Biochemist: This site poses a mixed chemical problem: an exposed strand edge offers backbone hydrogen bonds, a neighbouring helix presents greasy side chains, and an acidic loop lies beyond. How does one small protein satisfy all three? The target is a BFN domain-containing protein from Trueperaceae.

Target sequence: MIAASLEDIAVAGDGNQFLALLKTDAGSILPIFIDAFQAISISAGRSGDDPGRPMTHDLILSMIELFGAKIDRIEITDIVEGVYFAMLVIERQGVNFEIDARPSDALAVAVRSQAPILIAEHVVEQNALVDDYGGNAFEA

Starting minibinder: PIRILSKYELYLMALEELEKGLEKYENGIYDEYALQYIQNPDYIPFLKRMVEKYKKEYEEEQKAKQ

Structural biologist: The binder lays a short strand along that edge and two helices over the rest. All structures here are computed, so every binding effect is a prediction, not a measurement. We compare each variant with the reference, the best design so far.

Biochemist: Take L5F/A14D. Leu5 pairs its backbone with target Ile9 and packs against Ile9, Ala10, Val11 and Phe18; Ala14 touches target Ile40. Would this give me a better binder?

Structural biologist: No, a far worse one is predicted, with no reliable bound arrangement. Phenylalanine may crowd its pocket, and aspartate may bury a charge; either could be responsible.

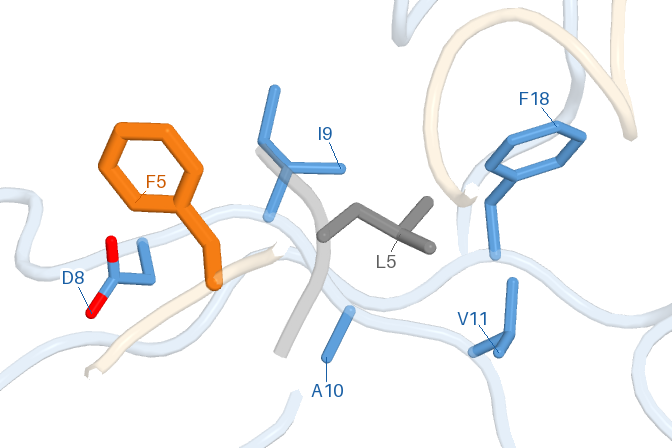
L5F laid onto the earlier pose near target Ile9, Val11 and Phe18, with the old side chain gray, the new one orange and target residues blue. The close-ups each come from a single predicted structure, whose polar contacts are dashed; the discussion ignores those that don't recur across predictions.

Biochemist: Imagine Y11L/F46Y. Tyr11 hydrogen-bonds to target Ser43 and the Ala44 backbone, and Phe46 rests on target Asp49, Asp50 and Pro51. How would affinity compare?

Structural biologist: Predicted affinity is lower. Leu11 loses those bonds and only grazes target Ile40, while Tyr46 lies against target Pro51 and Met55. New polar contacts from binder Lys7 apparently cannot compensate.

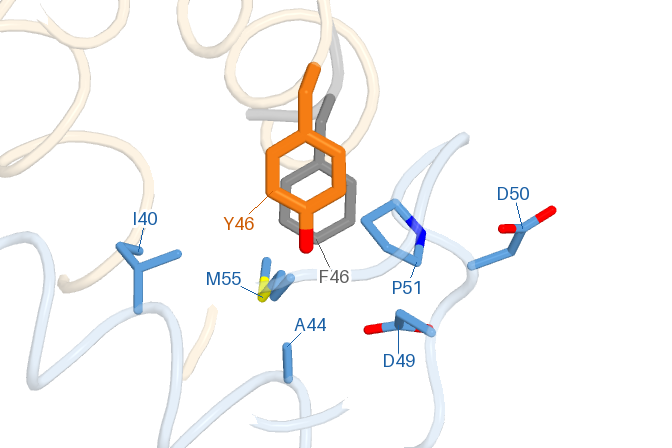
F46Y beside target Asp49, Asp50, Pro51 and Met55.

Biochemist: Tyr33 has no lasting target contact, and Leu47 touches target Ile40. True or false: Y33I/L47V weakens binding.

Structural biologist: False, predicted binding is stronger, and this becomes the reference. Val47 still meets Ile40, and Ile33 stays clear. Binder Glu17, Tyr43 and Phe46 gain packing, perhaps because the helices settle differently.

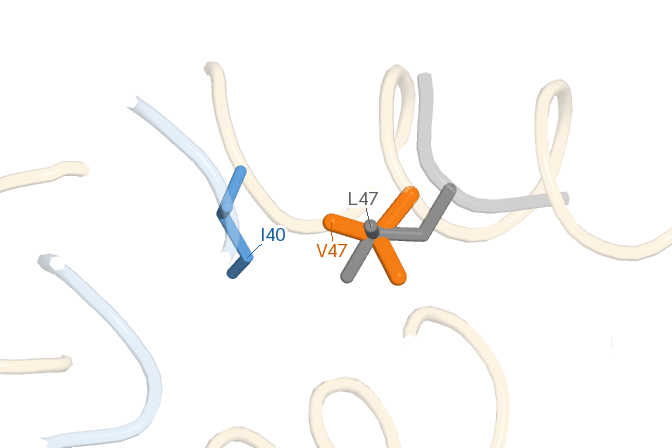
L47V beside target Ile40.

Biochemist: Arg3 pairs its backbone with target Val11 and packs against it; Leu35 makes no consistent contact. Could R3E/L35I cost some grip?

Structural biologist: No, the modelled grip stays as before. Glu3 loses the packing but keeps the backbone bond, which seems to matter more than charge here. Ile35 remains uninvolved.

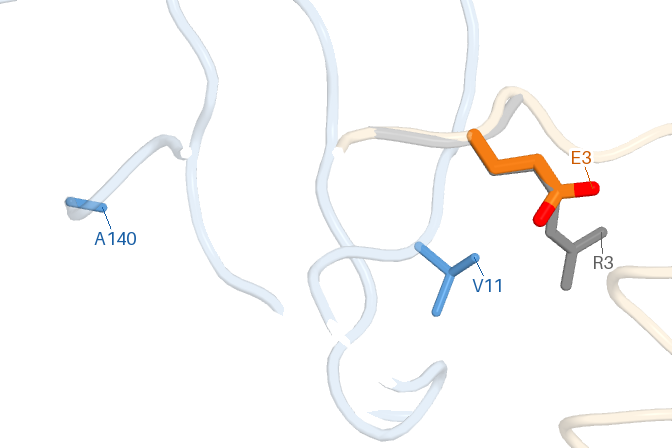
R3E near target Val11 and Ala140.

Biochemist: Pro1 makes a backbone bond with target Gly13, and Pro41 is off the interface. Would P1S/P41K beat the reference?

Structural biologist: Most likely, yes, by prediction, so both mutations carry forward. Neither adds a contact itself. Binder Leu10 shifts from target Ser43 toward Phe18, Ala39 and Ile40, while binder Tyr11 loses its hydrogen bonds. Better hydrophobic burial may explain the gain.

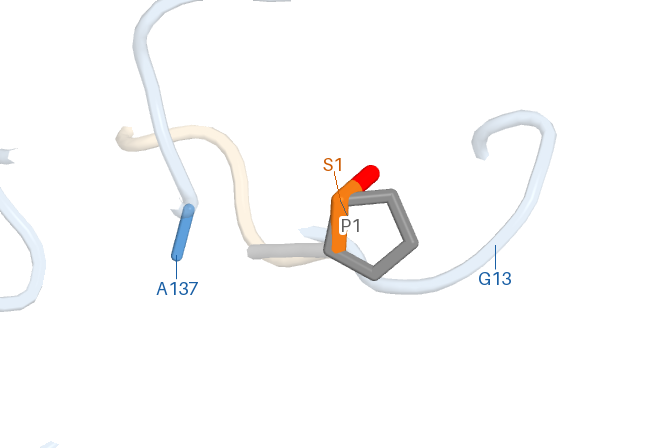
P1S near target Gly13 and Ala137.

Biochemist: With Arg3 still on target Val11 and Ile33 making no contact, would R3K/I33Y give a better binder?

Structural biologist: No, an equivalent one is predicted. Lys3 keeps the backbone bond, and Tyr33 brushes target Asn16. Binder Leu10 slides back toward target Ser43 and binder Tyr11 regains its bonds, possibly an even trade.

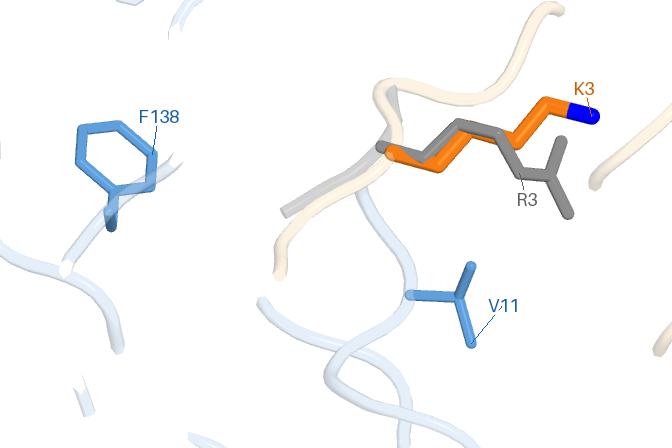
R3K near target Val11 and Phe138.

Biochemist: Suppose the only difference is R3L/L5I, at the residues paired with target Val11 and Ile9. Where does affinity land?

Structural biologist: Roughly unchanged in the models. Both backbone bonds survive, and Ile5 keeps its packing except on target Ala10, so a similar-sized branched chain appears to fit. Added contacts with the target's tail at Asn136 and Phe138 bring no net gain.

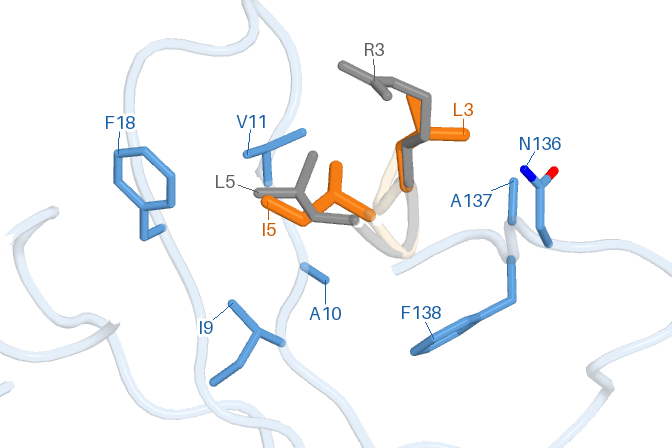
L5I and R3L among target Ile9, Val11, Phe18, Asn136 and Phe138.

Biochemist: Glu17 grazes target Ala36, and Lys53 forms a salt bridge with target Asp49. True or false: E17Q/K53R makes a weaker binder.

Structural biologist: False; predicted binding barely shifts. Arg53 preserves the bridge and Gln17 stays peripheral, so either positive side chain seems to serve.

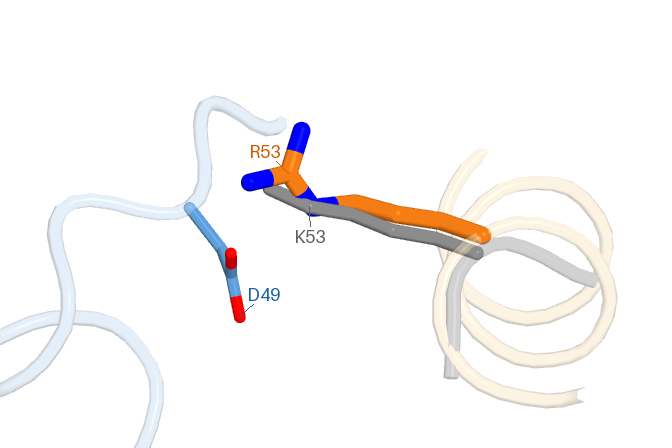
K53R beside target Asp49.

Biochemist: Asn40 lies against target Phe37, and Arg49 hydrogen-bonds to the backbone of target Asp50. Could N40Y/R49E loosen the hold?

Structural biologist: Yes, it is predicted to loosen. Tyr40 still meets Phe37, but Glu49 loses the bond. Putting negative charge near an acidic loop is a plausible cause, though the tyrosine may contribute.

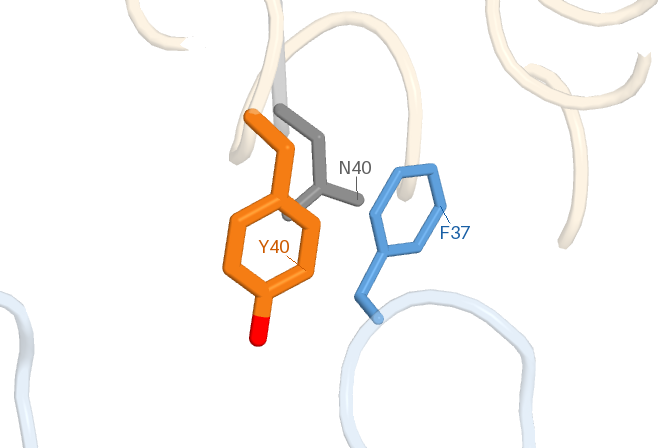
N40Y beside target Phe37.

Biochemist: Ser1 bonds to target Gly13, and Met13 covers target Val11 and Phe18. If S1P/M13Q were built, would it outdo the reference?

Structural biologist: Probably not; the prediction has it falling short. Pro1 keeps the backbone bond. Gln13 retains Phe18 and bonds to the backbone of target Gly15, but leaves Val11. Lost hydrophobic cover could matter, as could restoring the proline.

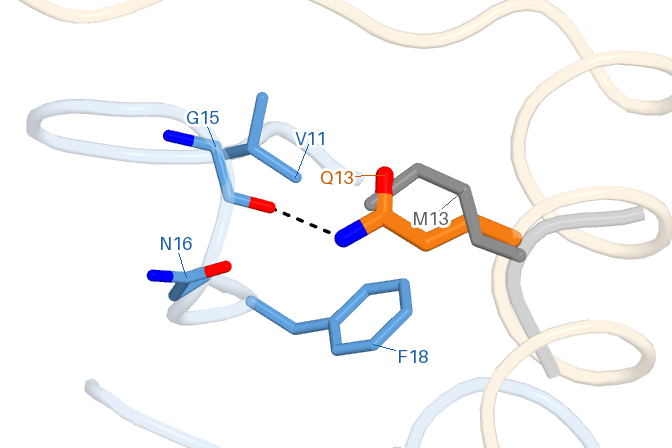
M13Q near target Val11, Gly15 and Phe18.

Biochemist: Leu5 sits in its pocket by target Ile9, Tyr43 touches target Met55, and Met50 touches target Asp49. Is L5M/Y43R/M50I a better binder?

Structural biologist: No, it is predicted to be much worse. Met5 loses packing on Ile9, Arg43 adds bonds to the backbone of target Arg53 and Pro54, and Ile50 still meets Asp49. These contacts don't explain so large a drop.

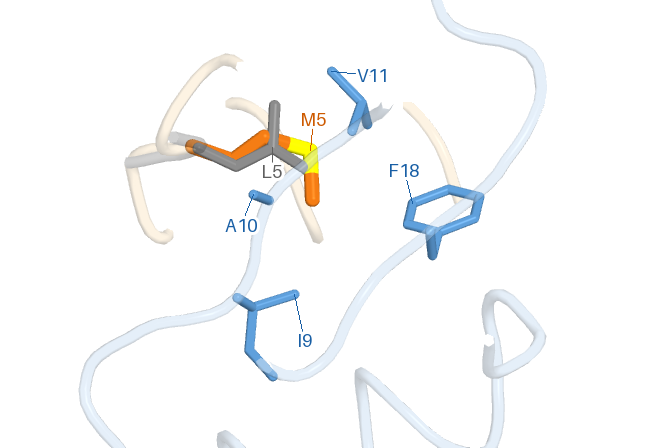
L5M among target Ile9, Ala10, Val11 and Phe18.

Biochemist: Picture I4N/F46M/M50H. Ile4 touches target Asp8 and Tyr133; Phe46 spans target Ala44, Asp49, Asp50, Pro51 and Met55; Met50 lies on that Asp49. What happens to affinity?

Structural biologist: Computed affinity falls. Asn4 hydrogen-bonds to Asp8 but leaves Tyr133, and His50 stays on Asp49. Met46 reaches only Pro51, making the missing ring my main suspect.

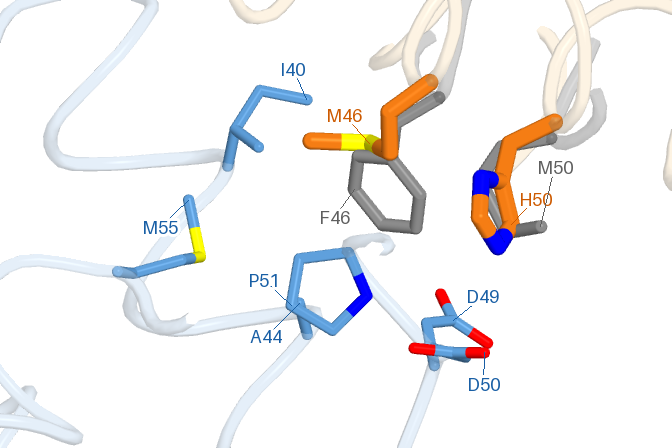
F46M and M50H near target Ala44, Asp49, Pro51 and Met55.

Biochemist: Arg3 pairs with target Val11, Ile33 is free, and Tyr43 rests on target Met55. True or false: R3K/I33Y/Y43Q weakens binding.

Structural biologist: False, it strengthens in the prediction, and all three enter the reference. Lys3 and Tyr33 behave as before, while Gln43 only skims target Phe37, Pro51 and Met55. R3K/I33Y alone was neutral, which points to Y43Q in this background, although the contacts don't show why.

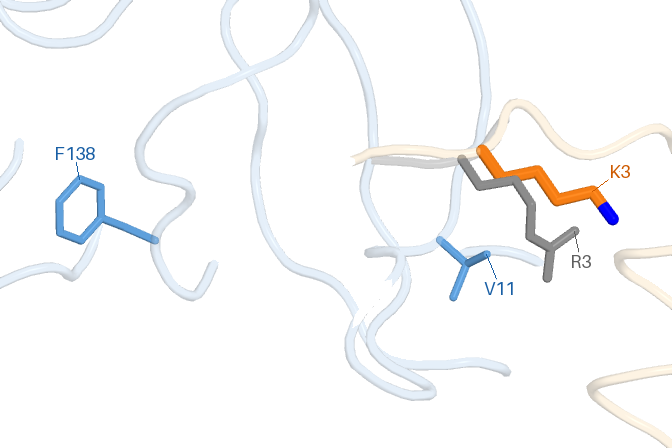
R3K near target Val11 and Phe138.

Biochemist: Leu5 still packs between target Ile9 and Phe18, with Met50 on target Asp49. Could L5F/M50R cost grip?

Structural biologist: Yes, the predicted loss is large, and no dependable pose emerges. Both variants containing Phe5 behave this way, suggesting the ring is too bulky, though it never appears alone.

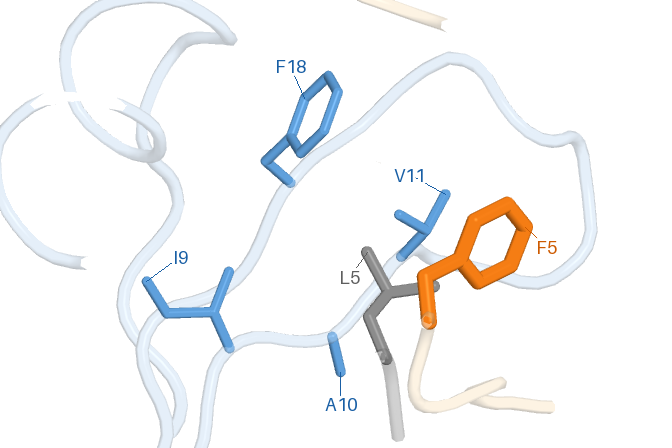
L5F among target Ile9, Ala10, Val11 and Phe18.

Biochemist: Neither Leu22 nor Asp42 holds a contact in the reference. Would L22K/D42E come out ahead?

Structural biologist: Probably not; the models put them even. Neither new side chain engages the target, which likely explains the tolerance.

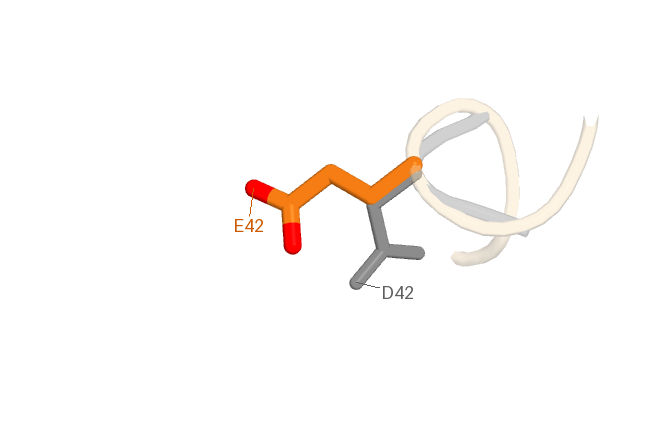
D42E, with no target residue close enough to draw.

Biochemist: Glu17 skims target Phe18 and Ala36, and Tyr33 skims target Asn16. Would ordering E17M/Y33Q get me a better binder?

Structural biologist: No, the expectation is an equivalent one. Met17 packs properly on Phe18 and Ala36, while Gln33 loses touch. These rim contacts seem to count for little.

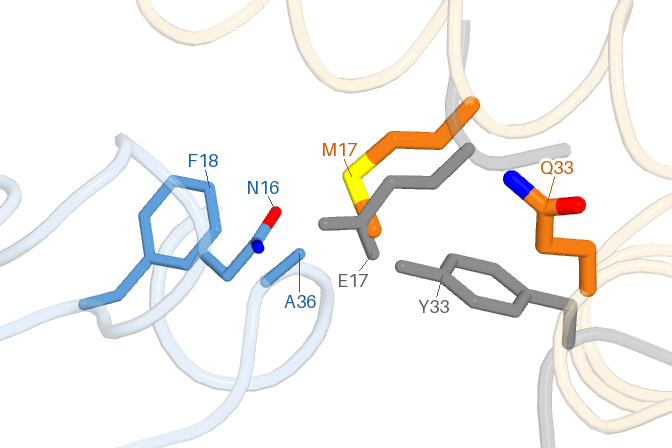
E17M and Y33Q near target Asn16, Phe18 and Ala36.

Biochemist: Consider Y33S/F46M, replacing the light touch on target Asn16 and the ring spread across the acidic loop. How does affinity compare?

Structural biologist: It is predicted to be far lower. Ser33 makes no lasting contact, and Met46 again keeps only target Pro51. Position 33 has tolerated several residues, so losing the ring is the likelier cause.

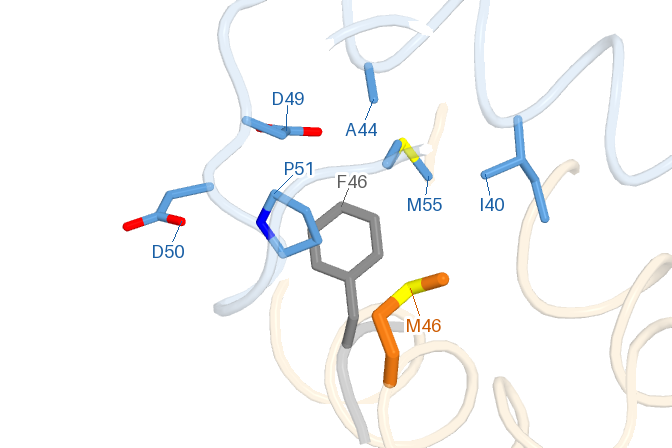
F46M near target Ala44, Asp49, Pro51 and Met55.

Biochemist: Ile4 packs against target Asp8, and Lys7 against target Ser47. True or false: I4R/K7M makes a weaker binder.

Structural biologist: True, much weaker by prediction. Arg4 forms salt bridges with target Glu7, Asp8 and Asp131, while Met7 makes only glancing contacts. Binder Leu10 and Ala14 lose some hydrophobic packing. Exposed salt bridges may not repay their desolvation, but neither mutation is isolated.

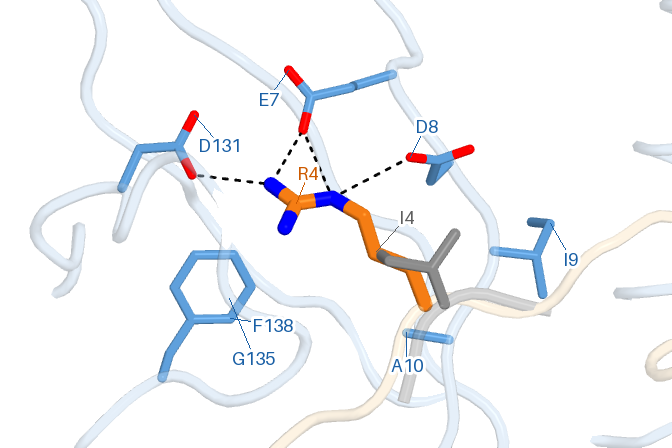
I4R near target Glu7, Asp8 and Asp131.

Biochemist: Tyr11 now rests on target Ile40, and Phe46 covers the loop around target Pro51. Could Y11M/F46V weaken the grip?

Structural biologist: Yes, the modelled grip loosens greatly. Met11 keeps Ile40, but Val46 touches only Pro51, and binder Ala14 and Leu18 leave target Phe37. Valine is probably too small to span the loop, though Met11 may share the blame.

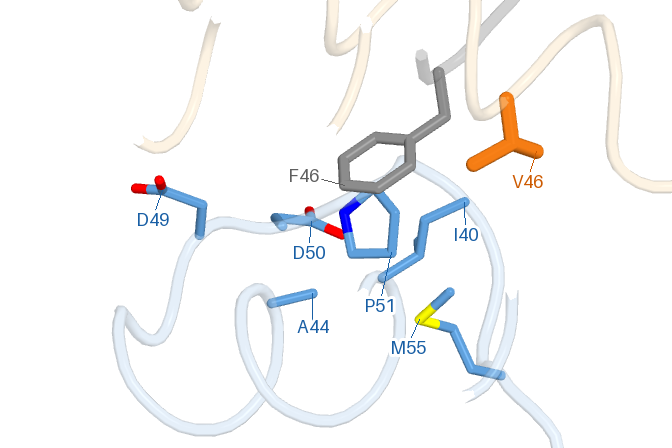
F46V near target Ala44, Asp49, Pro51 and Met55.

Biochemist: Which design is best overall?

Structural biologist: The one carrying P1S/R3K/P41K/Y43Q/L47V, with position 33 back to tyrosine. It has a confidently modelled interface and is predicted to bind far better than the start.

Final sequence: SIKILSKYELYLMALEELEKGLEKYENGIYDEYALQYIQNKDQIPFVKRMVEKYKKEYEEEQKAKQ

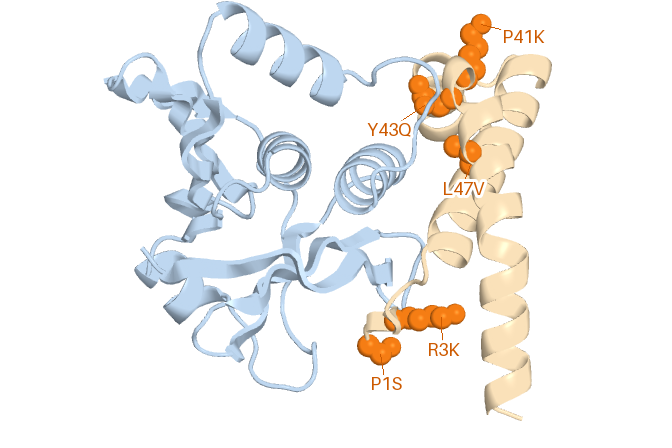
The final complex, with the target pale blue, the binder pale orange and side chains that differ from the start as orange spheres.

Biochemist: So what does this target want?

Structural biologist: The predictions favor backbone pairing from binder positions 1, 3 and 5 to target Gly13, Val11 and Ile9. Position 3 accepts varied side chains, while position 5 suits leucine or isoleucine. Binder Leu10, Met13, Ala14 and Leu18 supply hydrophobic cover for the patch around target Phe18, Phe37 and Ile40, with Tyr11 and Val47 alongside.

At the acidic loop, they favor phenylalanine at binder position 46, arginine at 49 reaching the target Asp50 backbone, and lysine or arginine at 53 facing target Asp49. Glutamine is preferred to tyrosine at binder position 43.

Since the mutations came in groups, the warnings are inferences: avoid a ring at binder position 5, polar replacements at 4, 13 or 14, an acid at 49, and replacing Phe46. Extra hydrogen bonds and salt bridges repeatedly fail to raise predicted affinity when packing is lost with them.